# Mutational analysis of a minibinder against a Bacteroidales HMA domain

The binder covered a surface of helices and loops on an HMA domain-containing protein from Bacteroidales. This surface combined positively charged side chains with two cysteines, a phenylalanine and small residues that left the backbone accessible.

Target sequence: MERTFKTNAKCAGCVAKIGEKLNHTPGITEWSIDLTNPNRTLLINSSLTDNEIITLVSEAGFKAEKLA

Starting sequence of the 85-residue minibinder: SMMEKANKIKEILEEAEEEKAEEAVKIVDEADEKKLEEFLLEVYKAHDEVVPKDDDPKKQDIINNIMDKVEDRILERIAEAKANS

Structure prediction before any mutation:
Amino acid sequence: MERTFKTNAKCAGCVAKIGEKLNHTPGITEWSIDLTNPNRTLLINSSLTDNEIITLVSEAGFKAEKLA
Amino acid sequence: SMMEKANKIKEILEEAEEEKAEEAVKIVDEADEKKLEEFLLEVYKAHDEVVPKDDDPKKQDIINNIMDKVEDRILERIAEAKANS
Repeated sequence: MERTFKTNAKCAGCVAKIGEKLNHTPGITEWSIDLTNPNRTLLINSSLTDNEIITLVSEAGFKAEKLA
Repeated sequence: SMMEKANKIKEILEEAEEEKAEEAVKIVDEADEKKLEEFLLEVYKAHDEVVPKDDDPKKQDIINNIMDKVEDRILERIAEAKANS
């Protein structure tokens, strides 16, 4: 199930920190963050709930908000 | 200079003290209106350089909060400059 989230990631180092959390999480098939989008959109394909994904991003020190 | 201002913001981000966010915003207010977009790029670079290498999410969160305020102010100034042109 593919979802999108607004994040406060702003740089390549931010993406790497979030990715380290996501890459170590079972149940995440694919993810990407588009830094050129004003929302810094996290596009993620995962079996995890929205709240679980938001929690993972928070554990990296960033914020996520579900888009649609 | 723009680079001196970007370096001062970098130092504030490295300190990771949320109460210094206002000091960083004051530096943004002093930035050259004609170079605001270039300044924003240098500030993003500075932010990337201060991302903690160890797993320190509390420090990362403080840095990001300061950066959010800095980015918001720069973007606001850019919009104001375009509206007044």

The target's helices contributed A12, G13, C14, K17, E59 and A60 to the site, and its loops contributed N8, K10, C11, R40, G61, F62 and K63. The binder met them with helix 3, helix 4 and the connecting loop. All structures and binding outcomes here were computed from modeled complexes, not measured. Each mutant was built from and compared with the working design, the best design up to that point.

## 1. M67H

M67, in binder helix 4, lay against target K10. Replacing it with histidine lowered predicted affinity sharply, and the mutant could not be placed reliably on the target. A flexible, nonpolar methionine can follow the hydrocarbon stem of a lysine, which a rigid, more polar ring probably could not. The starting sequence remained the working design.

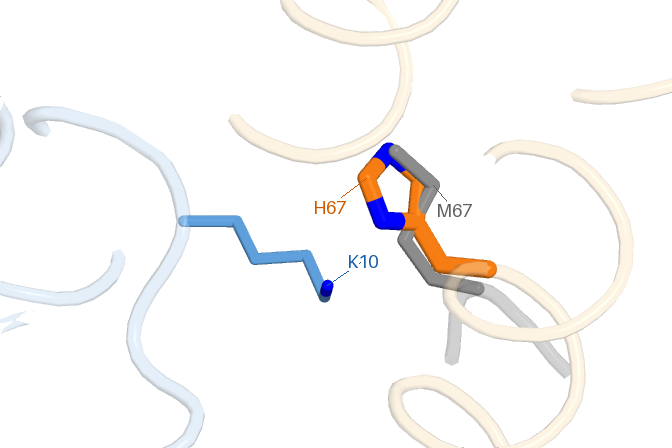
M67H beside target K10, with the old side chain in gray, the new one in orange and the target residue in blue. Each close-up shows one of several predicted models, with close polar atoms joined by dashes; a bond that most other predictions lack is treated as absent in the text.

## 2. P52K

P52, at the end of binder helix 3, formed a hydrogen bond to target K17 through its backbone. When P52K was applied, predicted binding went up.

K52 rested against target G13, and binder D55 gained a salt bridge with K17. The backbone bond from position 52 was lost, as was the packing of binder H47 and Q60 against target C11 and F62, respectively. Removing the proline may have let the adjoining loop bring D55 toward K17. P52K was carried forward.

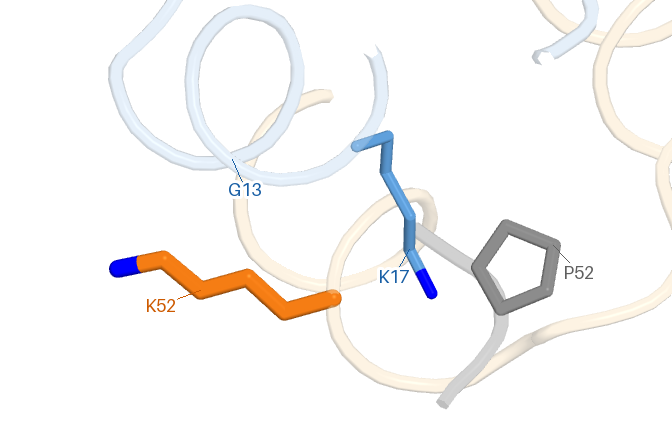
P52K near target G13 and K17, with the old binder superimposed on the new pose.

## 3. N65I

N65, in binder helix 4, was hydrogen-bonded to target K63. Calculations indicated that N65I disfavored complex formation.

Isoleucine made no persistent contact with the target, and binder D68 lost its hydrogen bond and packing with target N8. A hydrocarbon side chain cannot accept a hydrogen bond from lysine, which likely accounted for part of the decline. N65 was retained.

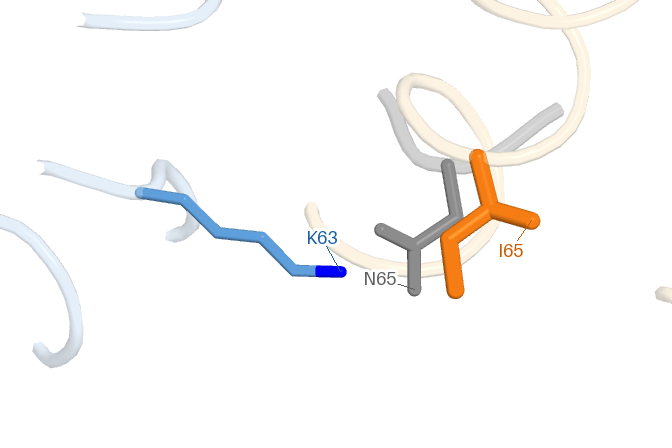
N65I shown with target K63.

## 4. D68W

D68, in binder helix 4, formed a salt bridge with target K10 and lay against target N8, to which it was also hydrogen-bonded. The D68W mutant was predicted to be a severely impaired binder.

Modeling gave no dependable arrangement of the complex. Tryptophan removed a negative charge beside K10 and probably added more bulk than this polar patch could accommodate. The working design kept D68.

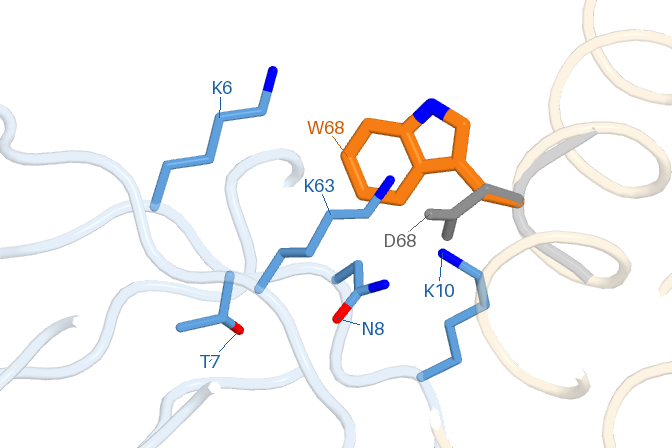
The D68W mutant overlaid on the earlier design's pose, with target K6, T7, N8, K10 and K63.

## 5. P57A

P57, early in binder helix 4, only grazed target E59 and G61. In silico, P57A left affinity about the same.

Alanine made the same marginal contacts, suggesting that neither side chain contributed much at this edge of the interface. The working design was unchanged.

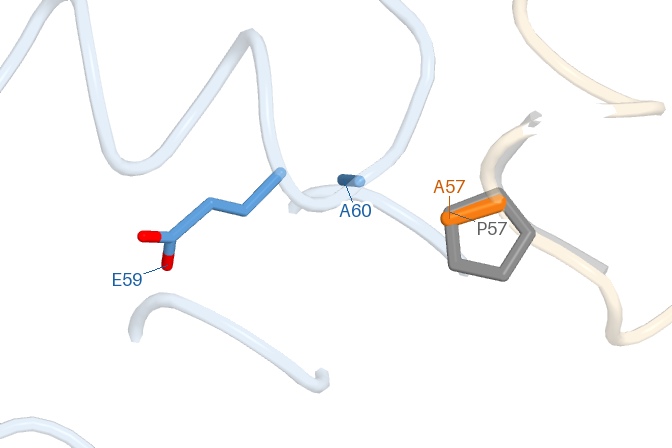
P57A shown with target E59 and A60.

## 6. Q60M

In the working design, Q60 of binder helix 4 made only glancing contact with target K17, A60, G61 and F62. The Q60M mutant's engagement with the target was predicted to intensify.

Methionine settled against K17, G61 and F62. The lysine stem, glycine backbone and phenylalanine ring offered a largely nonpolar surface, which plausibly suited a thioether better than an amide. Q60M joined P52K in the working design.

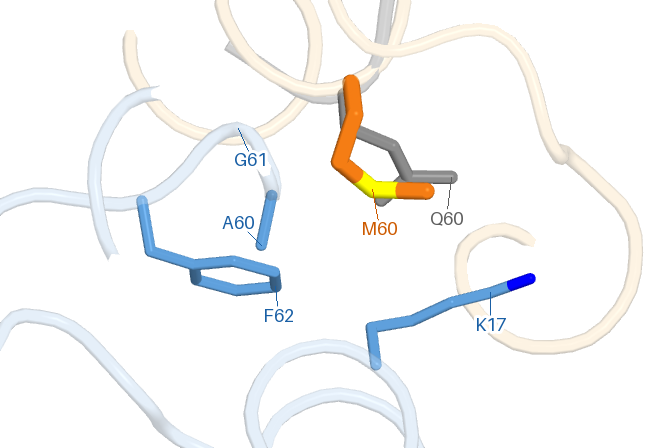
Q60M among target K17, A60, G61 and F62.

## 7. D48I

D48, in binder helix 3, sat against target C11 and formed a hydrogen bond to the backbone of target G13. The computed effect of D48I was a large drop in affinity.

No reliable bound structure emerged. Aspartate can accept a hydrogen bond from an exposed backbone amide, whereas isoleucine would likely cover that group without satisfying it. The mutation was set aside.

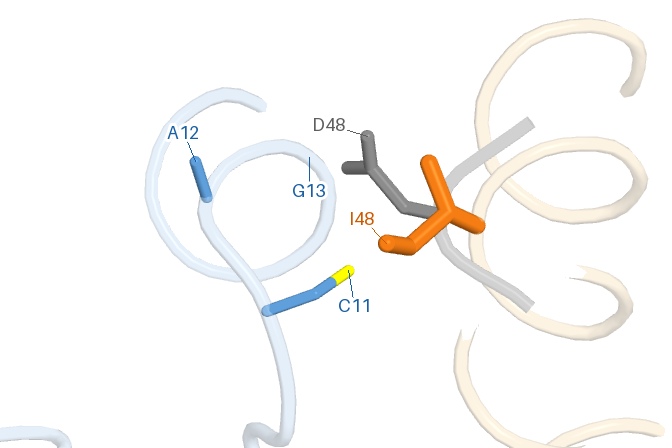
D48I beside target C11, A12 and G13.

## 8. D48M

The same binder aspartate, with its contacts to target C11 and G13, was changed to methionine. With this mutation, predicted binding fell steeply.

M48 still touched C11 but made no hydrogen bond to G13. Binder K52 also lost its contact with G13, and binder D68 lost a salt bridge it had been making with target K63. Since both branched and flexible nonpolar residues fared poorly, the position appeared to need a short hydrogen-bond acceptor. D48 was retained.

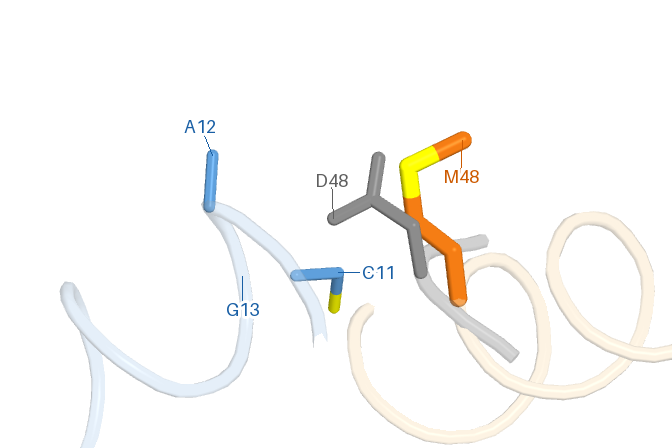
D48M beside target C11, A12 and G13.

## 9. M67S

Binder M67, which ran alongside target K10, was shortened to serine. According to the calculations, M67S made complex formation less favorable.

Serine remained in contact with K10, but the salt bridges from binder D68 to target K63 and from binder E71 to K10 disappeared. A small polar residue probably covered less of the lysine and gave less support to the surrounding charge pairs. M67S was not adopted.

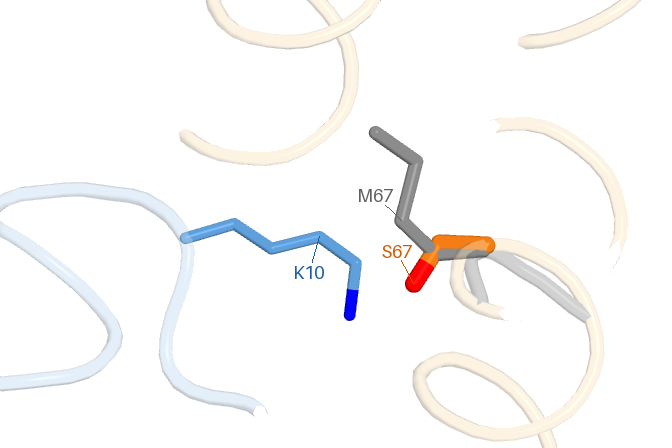
M67S shown with target K10.

## 10. E71G

E71, in binder helix 4, lay against target K10 and formed salt bridges with both K10 and target R40. The modeled verdict on E71G was a greatly impaired binder.

Glycine had no lasting target contact. In binder helix 3, Y44 also lost its hydrogen bond to R40, and H47 lost its contact with K10. The glutamate may have held both basic side chains where other binder residues could reach them, and glycine may also have destabilized the helix. E71 was kept.

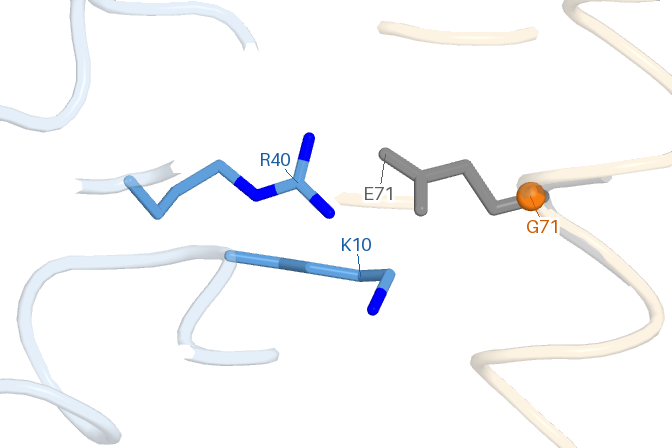
E71G shown with target K10 and R40.

## 11. M67I

Binder M67, the packing partner of target K10, was replaced with isoleucine. In silico, M67I lowered affinity substantially.

Isoleucine still contacted K10, while the salt bridge from binder D68 to target K63 was lost. These contacts did not explain why the decline exceeded that of serine. Together with the histidine and serine mutants, the result suggested that methionine's length and flexibility mattered as well as its nonpolar character. M67 stayed in place.

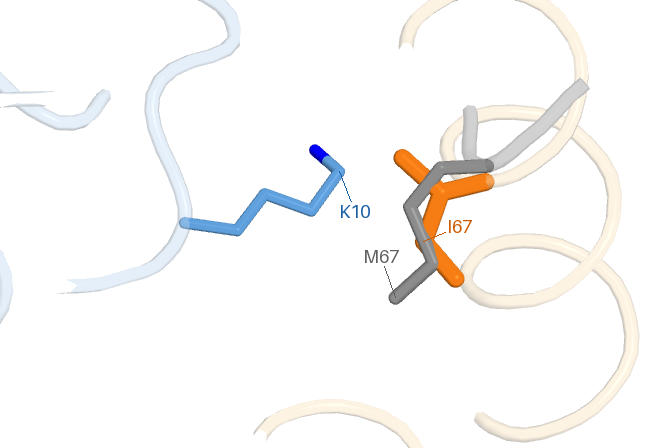
M67I shown with target K10.

## 12. E71R

Binder E71, which bridged target K10 and R40, was changed to arginine. The mutant's predicted engagement with the target faded markedly.

Its position on the target could not be established with confidence. Arginine placed a positive charge beside two others, presumably turning attraction into repulsion. As with glycine, the result pointed to a need for the carboxylate, and E71 was retained.

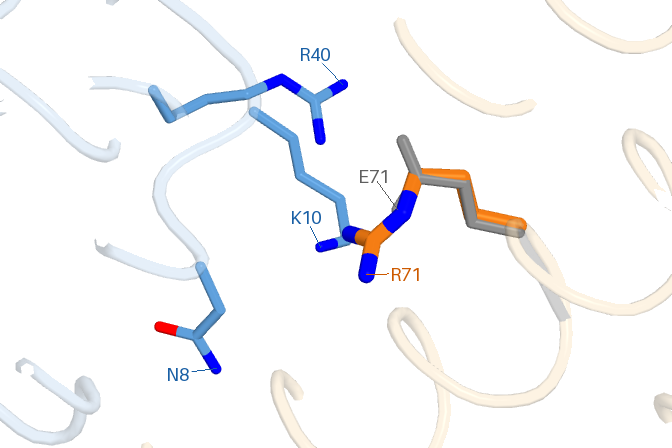
The E71R mutant overlaid on the earlier design's pose, with target N8, K10 and R40.

## 13. V43L

V43, in binder helix 3, had no consistent contact with the target. V43L kept predicted affinity essentially unchanged.

Leucine did not engage the target either, and this conservative exchange outside the contact surface appeared to be tolerated. It was not carried forward.

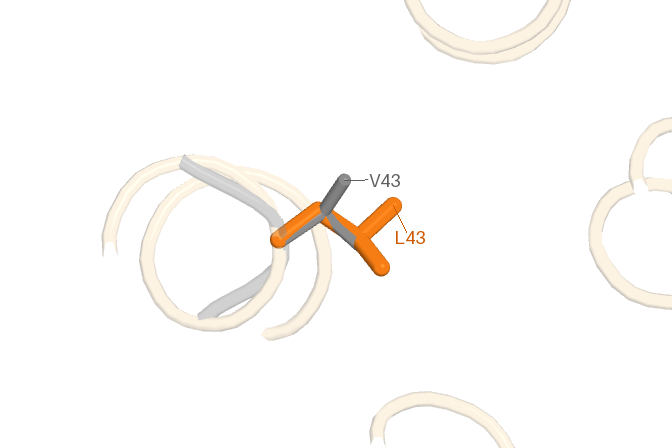
V43L, with no target residue close enough to be drawn.

## 14. D61A

Binder D61, in helix 4, lightly brushed target G61. Once D61A was introduced, predicted binding rose.

Alanine made similarly faint contact, so the contacts alone did not account for the gain. It may have favored the helix or avoided the cost of partly shielding an unpaired charge from water. D61A was added to the working design alongside P52K and Q60M.

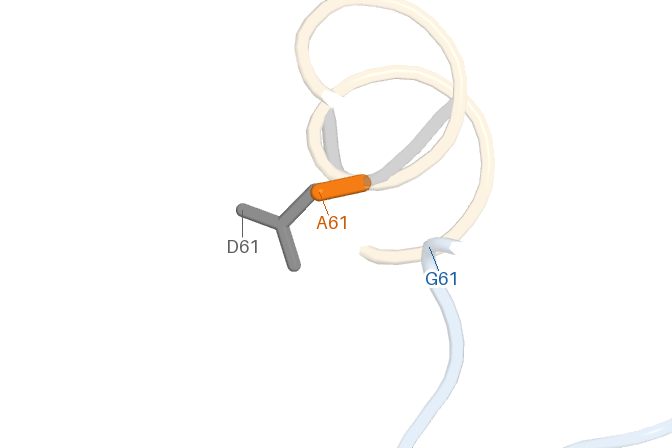
Binder mutation D61A beside target G61.

## 15. D54T and P57A

This mutant combined D54T, in the binder's connecting loop, with P57A in helix 4. The backbone of D54 was hydrogen-bonded to target K17, while P57 skimmed target E59 and G61. Calculations indicated that the pair favored complex formation.

T54 kept the backbone bond and A57 kept the marginal contacts, leaving no evident cause at the interface. A change in the loop's preferred shape was one possibility. P57A alone had been neutral in an earlier working design, but D54T was never tested alone, so the gain could not be assigned to either. Both were carried forward.

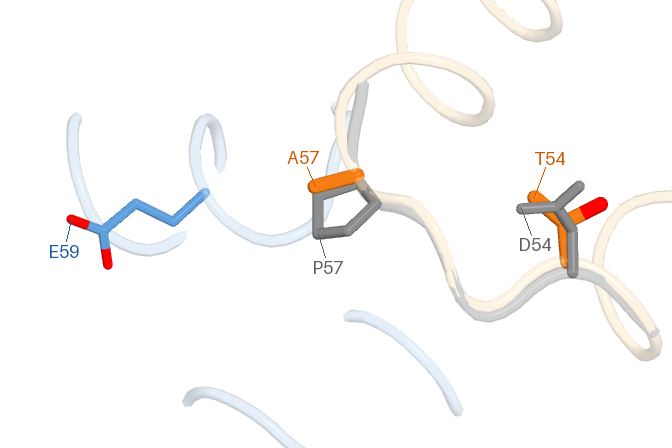
D54T and P57A shown with target E59.

## 16. K52W

K52, at the end of binder helix 3, rested against target G13. The K52W mutant was predicted to be a much poorer binder.

Tryptophan gave up the G13 contact and only grazed target A16 and K17. Its rigid ring system probably could not lie against the glycine as a slender lysine did, a contact that proline had also lacked. K52 was retained.

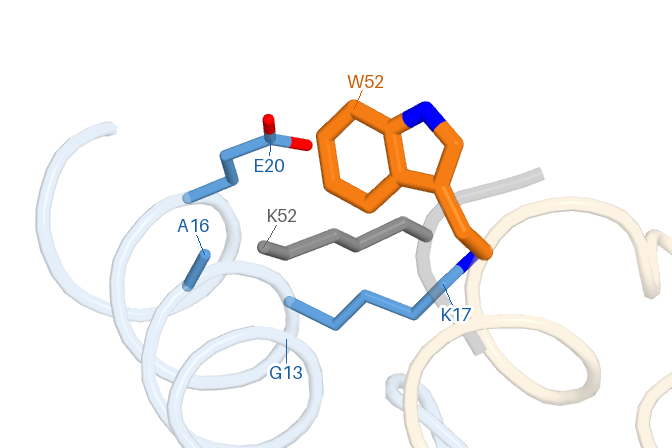
K52W near target G13, A16, K17 and E20.

## Final design and preferences of the target

The best design overall carried P52K, D54T, P57A, Q60M and D61A. Its predicted binding was far better than that of the starting design, and its interface was modeled with confidence.

Final sequence: SMMEKANKIKEILEEAEEEKAEEAVKIVDEADEKKLEEFLLEVYKAHDEVVKKTDDAKKMAIINNIMDKVEDRILERIAEAKANS

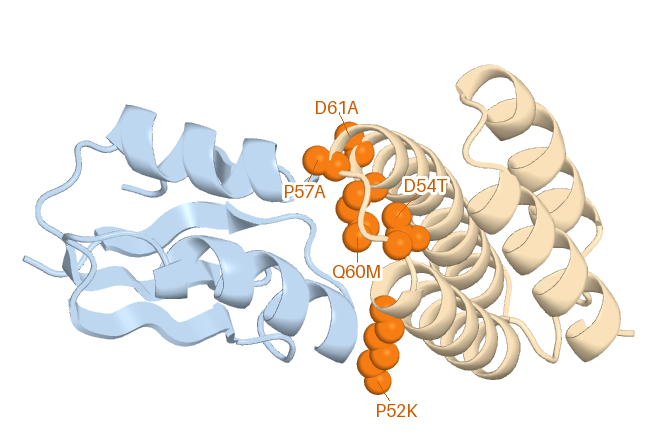
The whole final complex, with the target in pale blue, the binder in pale orange and the side chains that differ from the start as orange spheres.

The predictions favored acidic binder residues opposite the target's basic ones: E71 against K10 and R40, D68 against K10 and K63, and D55 against K17. They also favored short polar side chains for hydrogen bonding, with binder D48 at the backbone of target G13 and binder N65 at target K63. Binder Y44, H47, V51 and N64 also made interface contacts, but no alternatives were tested there.

For packing, the models preferred long, flexible, unbranched binder side chains: M67 along target K10, M60 against K17, G61 and F62, and K52 over G13. At the rim they favored small uncharged residues, namely binder A61, which sat against target G61 in the final complex, and T54 with A57 as a pair. They argued against nonpolar replacements at binder positions 48 and 65, tryptophan at 52 or 68, short, branched or ring-bearing residues at 67, and removal or reversal of the negative charge at 71.